Student: The target is an NADPH-dependent FMN reductase from Chryseobacterium: MYDDLSALPHFDTSLTDRDTPDEVLNIREKIEHSAGVLFSTPEYIFSIPSRLKNLLEWCVSTTVFSGKQVAVITASADGEKGHEELVMILKTLGATIEHQHQLLIKGIKGRFKDGLLENNTFARVSTLITDFESVVSHN

The starting antibody Fv, numbered sequentially along each chain, is: VH: QVQLQQPGAELVKPGASVKLSCKASGYTSTNDVNHWVKQRPGHGLEWIGEILLKYLQANYNEKIQKKATLTADKSSSTAFMQLSSLTSEDSAVYYCARYLVGKAEYVWGAGTTVTVSS VL: DILLTQSPAILSVSPGERVSFSCRASQSILYNLHWYQQRTNGSPRLLIKYADKLISGIPSRFSGSGSGTDFTLSINSVESEDIANYYCQQDNDAPLTFGSGTKLEIK

Structure prediction before any mutation:
């Protein structure tokens, strides 16, 4: 299972600030050797964050996502455009993204009540993670 | 094969309260969410609310008057809905439905028919 | 709240015909759309989860398609046992909402 992938949202942000090819090669290698990749990201200005886009651009010439099992959680105020863009880019890179492994959470700040995530959102995230772990482990 | 067991019928007087039960059997998770749905004759399906069993956290449909109080007993895997101050508009079939995290799908009970009559 | 609009309200077809049920969401719900059958005096029966995933035990003549805002349930060869009301339901956002249903009649 992918305990080391639980920090992927911040991991991608931190690594895209670096210009070094070695850091890019390291990220590519981690993706290549993973059984699956979970993206958890906000939307900025109707698109994915620039640092995430830069990471994906570094992967265009590679096959690290080809046939790779991928899940996407987009959490932001709106998120429709960024979510669609990320899914399209990853599929163009050859990723396999089943529809049940996509979750768009609109109005993320308003989905917390007394510090707890709203029930429907909690259940949907739990379901996505459980099903994704099952699919990835089966392969 | 999770099954949800609901009593078949309840006859109650106007102004009274009733507590409906929904007992799950089979393999379940405390991450599951139990839902309640109302259906009056000739009407569609109306979502009343939900309870997440892990935290016993209830959430209700804000567009309808709060007649329902949702509770649950984790040890018996049973959800409850108490309906109070009943009127004839509360006569309906009340379904419980449970979202099973492990199967990523809803399972439904057979429903309880509540009749509010003098 | 996410409104689900089902059309038409009534479908009347002959046995063996292909039939399609439409459900349109007021905003994108991705694939978070489920289809139910409800026979007279019965409880809702889940047919399709996540737009196109057939539930175990449901006949293969049932199928689902669509994403975003436009969804379709299809029966490729209607049988008399398919007489029922059909509902779509979304769980992208609370409150969970249902379409008003489409009644299937057999001529």
């Amino acid at each position: 299972m992918y305990d080391d992938l639980s920090a992927l949202p911040h991991f991608d942000t931190s690594l895209t600030d670096r210009d070094t090819p070695d850091e890019v090669l390291n990220i590519r290698e981690k993706i290549e050797h993973s059984a699956g990749v979970l993206f958890s990201t906000p939307e900025y200005i109707f698109s994915i964050p620039s640092r995430l886009k830069n990471l994906l651009e570094w992967c265009v010439s590679t096959t690290v996502f080809s046939g790779k099992q991928v899940a996407v959680i987009t959490a932001s105020a709106d998120g429709e455009k960024g979510h669609e863009e990320l899914v399209m880019i990853l599929k163009t890179l050859g990723a396999t993204i089943e529809h049940q492994h996509q979750l768009l959470i609109k109005g993320i700040k308003g989905r917390f009540k007394d510090g707890l995530l709203e029930n429907n959102t909690f259940a949907r995230v739990s379901t996505l993670i459980t099903d994704f772990e099952s699919v990835v482990s089966h392969n | 094969q999770v099954q949800l067991q609901q009593p078949g019928a309840e006859l109650v007087k106007p102004g009274a309260s009733v507590k409906l039960s929904c007992k799950a059997s089979g393999y379940t998770s405390t991450n599951d969410v139990n839902h309640w749905v109302k259906q009056r004759p000739g009407h569609g399906l109306e979502w009343i609310g939900e309870i997440l069993l892990k935290y016993l956290q209830a959430n209700y449909n804000e567009k309808i008057q709060k007649k329902a109080t949702l509770t649950a007993d984790k040890s018996s895997s049973t959800a409850f809905m108490q309906l109070s101050s009943l009127t004839s508009e509360d006569s309906a079939v009340y379904y419980c439905a449970r979202y099973l995290v492990g199967k990523a799908e809803y399972v439904w009970g057979a429903g309880t028919t509540v009749t509010v009559s003098s | 709240d996410i409104l689900l609009t089902q059309s038409p309200a009534i479908l009347s077809v002959s046995p063996g015909e292909r039939v399609s049920f439409s459900c349109r969401a007021s905003q994108s719900i991705l694939y978070n759309l489920h289809w139910y059958q409800q026979r007279t005096n019965g409880s809702p029966r889940l047919l399709i989860k996540y737009a196109d995933k057939l539930i175990s035990g449901i006949p293969s003549r049932f199928s689902g398609s669509g994403s975003g805002t436009d969804f379709t349930l299809s029966i490729n060869s209607v049988e008399s046992e398919d007489i029922a009301n059909y509902y779509c339901q979304q769980d992208n956002d609370a409150p969970l909402t249902f379409g008003s249903g489409t009644k299937l009649e057999i001529k």

All structures and binding changes here are computed, and none is confirmed by measurement.

Light-chain L30, in CDR-L1, rests against the target's H83 and L104. Does L30N weaken binding?

Tutor: No, predicted binding looks unaffected, so the baseline stays. Asparagine keeps no lasting hold on the target, but small contact changes elsewhere may compensate.

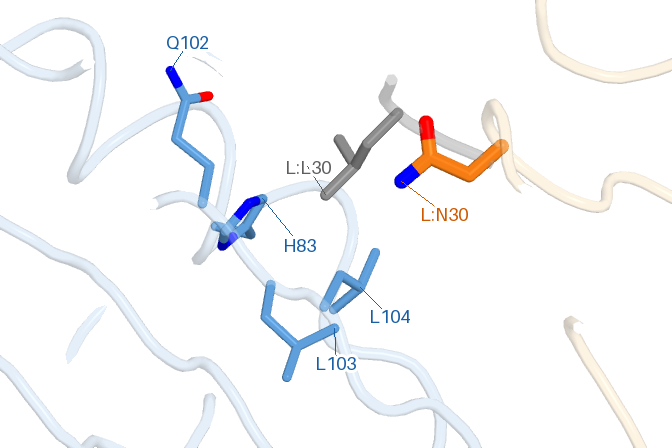
Light-chain L30N near target H83, Q102, L103 and L104, with the old side chain gray, the new one orange and the target's residues blue. Each close-up shows one of several predicted models, with close polar atoms joined by dashes; the text goes by what most predictions agree on, which may be fewer bonds.

Student: Light-chain N32 hydrogen-bonds to target R124. What does N32S do to the strength of the complex?

Tutor: Nothing notable in the prediction, and N32 stays. Serine also bonds to R124, so either small polar residue seems to serve.

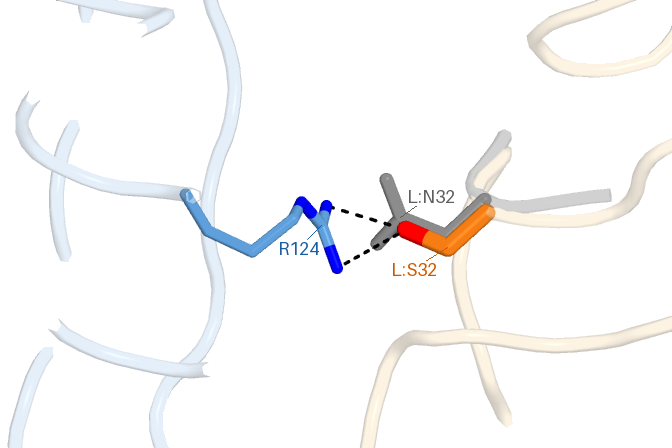
Light-chain N32S beside target R124.

Student: Light-chain Y50, in CDR-L2, lies against target H99 and Q100, with a backbone hydrogen bond to H99. Does Y50E make the binder stick better?

Tutor: No, modelled binding stays roughly where it was, as does the baseline. Glutamate only grazes both residues, suggesting that tyrosine's contacts bring little net benefit.

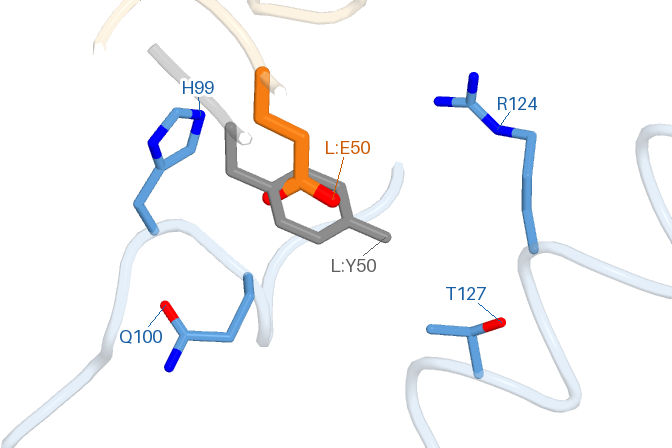
Light-chain Y50E with target H99, Q100, R124 and T127.

Student: Light-chain A94, in CDR-L3, just brushes target E118 and N120. What does A94G do to affinity?

Tutor: Nothing meaningful; computed affinity holds steady, and A94 stays. Glycine brushes the same pair, so the methyl group appears dispensable in this baseline.

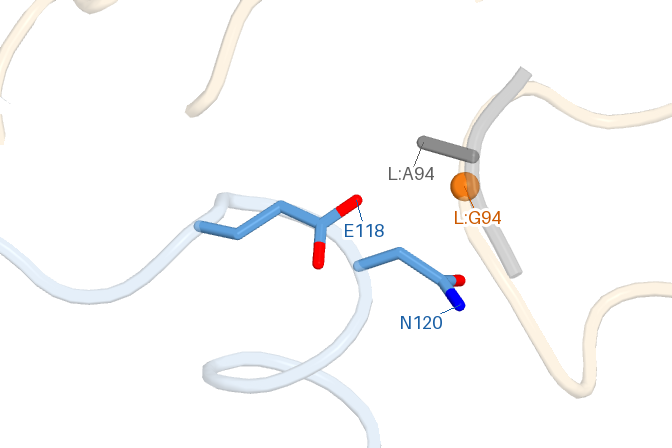
Light-chain A94G near target E118 and N120.

Student: Back at light-chain Y50, against target H99 and Q100, comment on whether Y50F favours or disfavours binding.

Tutor: It is predicted to favour binding and becomes the baseline. Phenylalanine keeps the Q100 contact, though the H99 bond goes, as does light-chain N32's bond to target R124. Heavy-chain Y99 gains contact with target A123. Perhaps the ring fits better without a hydroxyl that must give up its water.

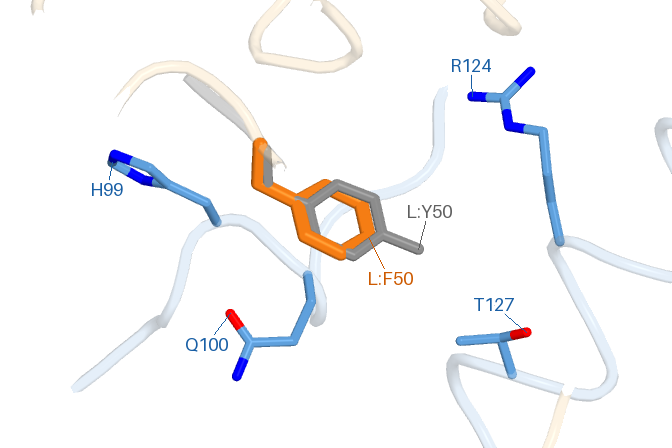
Light-chain Y50F with target H99, Q100, R124 and T127.

Student: With F50 in place, light-chain A94 only skims target N120. Does A94G weaken binding here?

Tutor: Yes, the prediction says it does, so A94 stays. Glycine skims target E118 and N120, and other residues even gain contacts, which leaves the decline unexplained. A mutation that is neutral in one background can be costly in another.

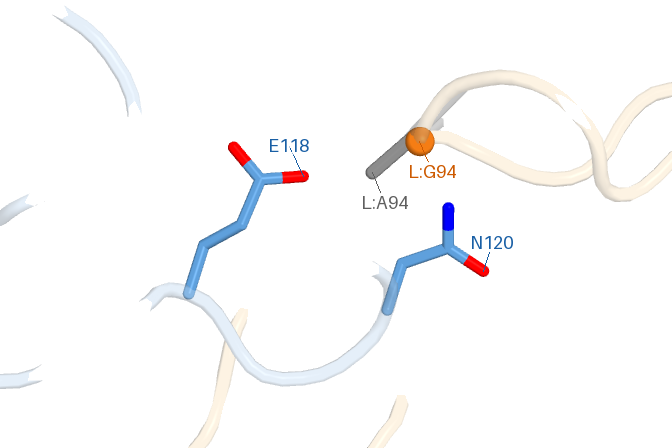
Light-chain A94G in the F50 background, near target E118 and N120.

Student: Light-chain F50 leans on target Q100. What does F50N do to the strength of the complex?

Tutor: It weakens the modelled complex and is dropped. Asparagine makes no persistent contact, probably being too short and polar to replace the ring.

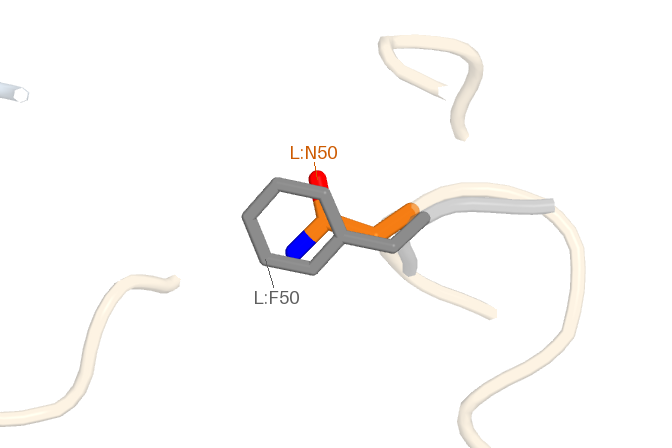
Light-chain F50N, with the old binder laid onto the new pose and no target residue close enough to draw.

Student: Does replacing that same ring against target Q100 with leucine, light-chain F50L, make the binder stick better?

Tutor: No, predicted binding is about level, and F50 stays. Leucine still meets Q100, suggesting that nonpolar bulk matters more than aromaticity.

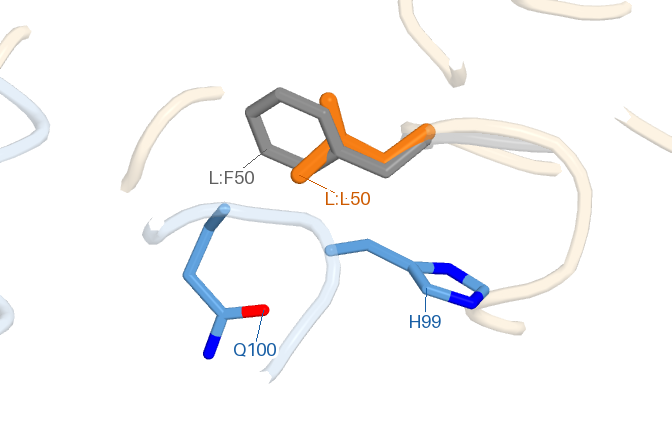
Light-chain F50L beside target H99 and Q100.

Student: Light-chain L30 now makes only glancing contact with target H83 and L104. What does L30V do to affinity?

Tutor: Computed affinity holds steady, so L30 stays. Valine settles against L104, while heavy-chain Y55 loses target F122. With asparagine also tolerated earlier, position 30 looks permissive.

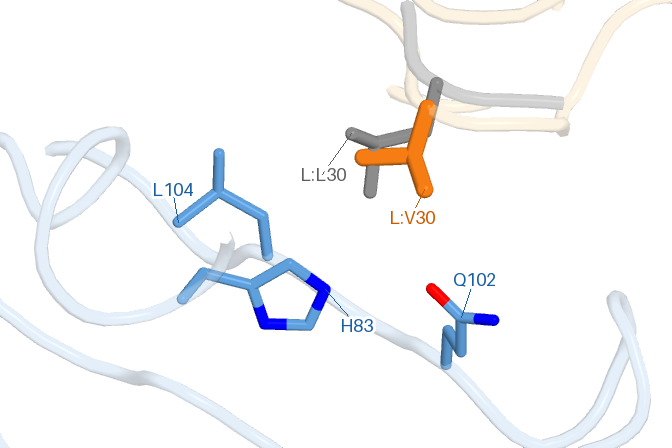
Light-chain L30V with target H83, Q102 and L104.

Student: Light-chain D93 forms a salt bridge with target R111. Does D93E favour or disfavour binding?

Tutor: It disfavours binding in the prediction, and D93 stays. Glutamate only grazes target R111 and N120. The charge is the same, but the extra methylene probably misplaces the carboxylate, and polar contacts gained elsewhere don't make up for it.

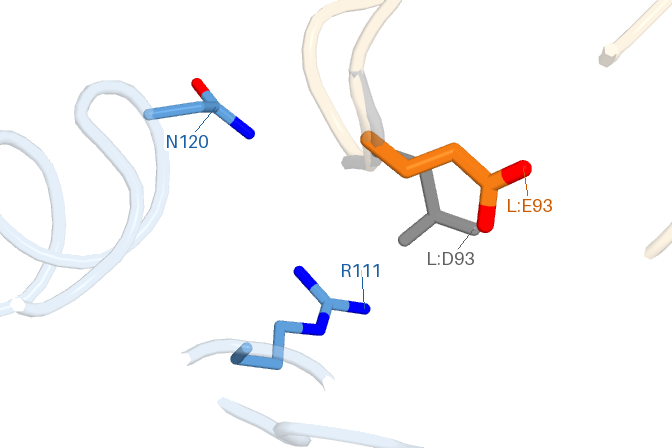
Light-chain D93E near target R111 and N120.

Student: Light-chain D52 hydrogen-bonds to target H99. Does D52Q weaken binding?

Tutor: No, modelled binding looks unaffected, and the baseline stands. Glutamine loses touch with the target, but a new hydrogen bond from heavy-chain E50 to target N119 may help offset that.

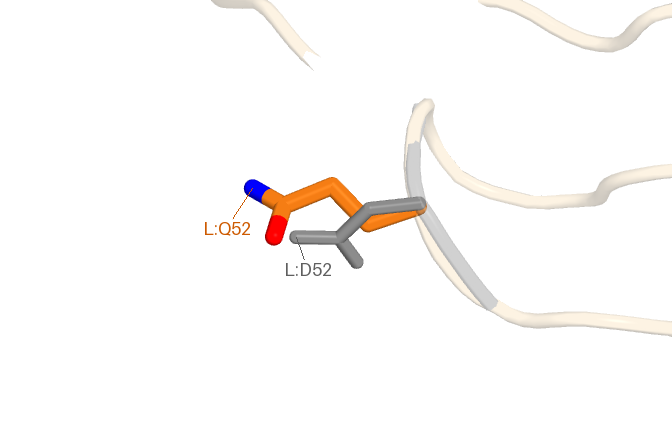
Light-chain D52Q, with the old binder laid onto the new pose and no target residue near enough to show.

Student: Light-chain N92, in CDR-L3, hydrogen-bonds to target R124 through both backbone and side chain. What does N92E do to the strength of the complex?

Tutor: It is predicted to weaken it, so it is dropped. Both bonds vanish, and glutamate merely brushes target L104, R111 and N120. Nearby arginines evidently don't guarantee an acid a salt bridge.

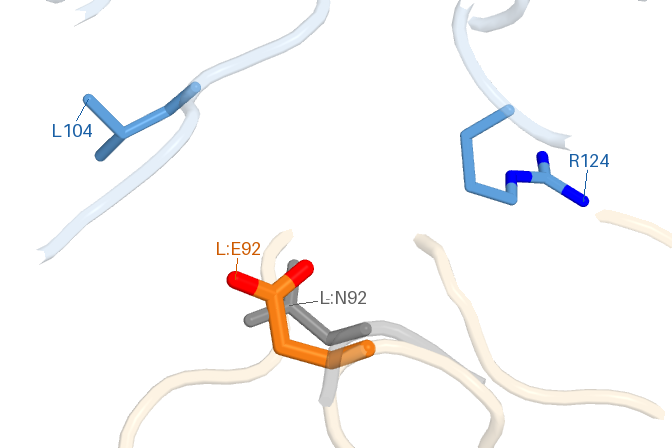
Light-chain N92E with target L104 and R124.

Student: Heavy-chain N31, in CDR-H1, sits against target F122. Does N31A make the binder stick better?

Tutor: No, it makes predicted binding worse, and N31 stays. Alanine only skims target F122, A123 and S126, and is probably too small to cover that helix surface.

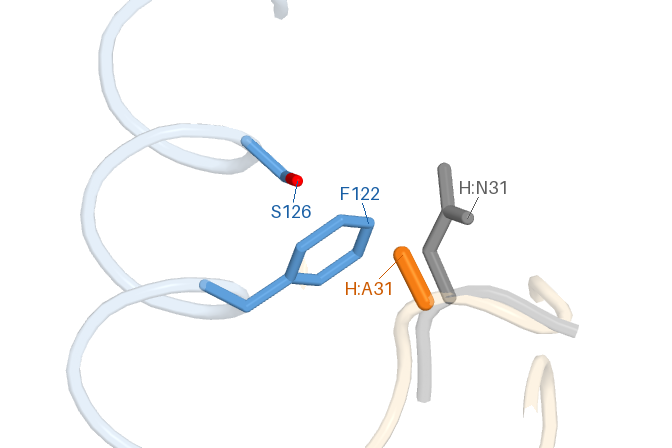
Heavy-chain N31A near target F122 and S126.

Student: Returning to light-chain N92 and its bonds to target R124, what does N92Q do to affinity?

Tutor: It raises computed affinity and joins the baseline. Glutamine lies against target L104 and hydrogen-bonds to its backbone. The pose shifts: heavy-chain E50 trades target N119 for a salt bridge with R124, heavy-chain L52 trades N119 for A123, and heavy-chain N31 moves from target F122 to T130. Glutamine reaches farther than asparagine and, unlike glutamate, has a side-chain hydrogen-bond donor. That may explain the gain, though the rearrangement could contribute too.

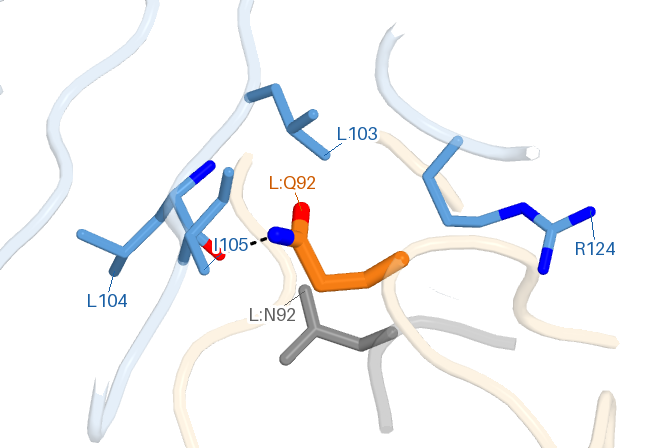
Light-chain N92Q with target L103, L104, I105 and R124.

Student: Heavy-chain Y99, in CDR-H3, lies against target T127 and D131 and hydrogen-bonds to D131. Does Y99I favour or disfavour binding?

Tutor: It disfavours modelled binding, so Y99 stays. Isoleucine has no lasting contact, and light-chain Q92 also loses its packing against target L104. Tyrosine's reach and hydroxyl probably help hold this pose.

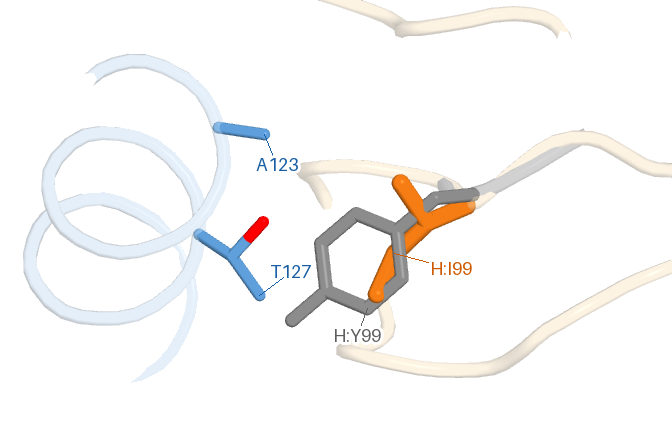
Heavy-chain Y99I near target A123 and T127, with the old binder laid onto the new pose.

Student: Which design comes out best overall?

Tutor: The one carrying light-chain Y50F and N92Q, predicted to bind far better than the start, with a confidently modelled interface: VH: QVQLQQPGAELVKPGASVKLSCKASGYTSTNDVNHWVKQRPGHGLEWIGEILLKYLQANYNEKIQKKATLTADKSSSTAFMQLSSLTSEDSAVYYCARYLVGKAEYVWGAGTTVTVSS VL: DILLTQSPAILSVSPGERVSFSCRASQSILYNLHWYQQRTNGSPRLLIKFADKLISGIPSRFSGSGSGTDFTLSINSVESEDIANYYCQQDQDAPLTFGSGTKLEIK

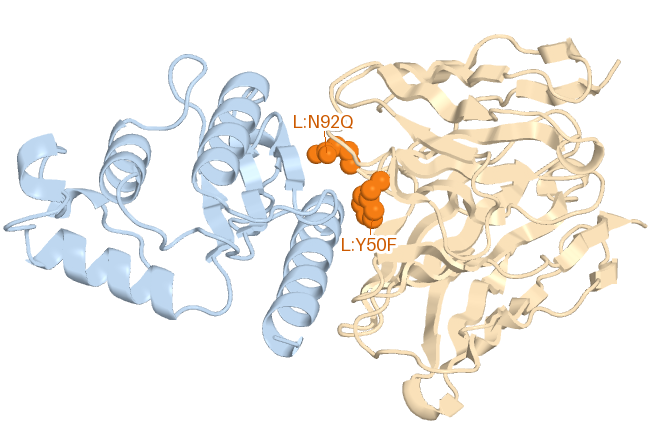
The whole final complex, with the target pale blue, the binder pale orange and the side chains that differ from the start as orange spheres.

Student: What does this target want from a binder?

Tutor: On the light chain, the predictions favour phenylalanine or leucine at 50, by the target's H99–Q100 loop; glutamine at 92, reaching the backbone of strand residue L104; and aspartate at 93, paired with R111. Light-chain 30, 32 and 52 look more forgiving.

On the heavy chain, they favour tyrosine at 99, against the target's helical T127 and D131, and asparagine over alanine at 31. Heavy-chain E50 pairs with target R124, and heavy-chain L52 and Y55 cover target F122, though no mutant tests those three positions.

The changes to avoid, by these predictions, are asparagine at light-chain 50, glutamate at light-chain 92 or 93, glycine at light-chain 94 once F50 is present, and shortening heavy-chain N31 or Y99. Matching charge alone seems insufficient: each side chain also needs the right reach.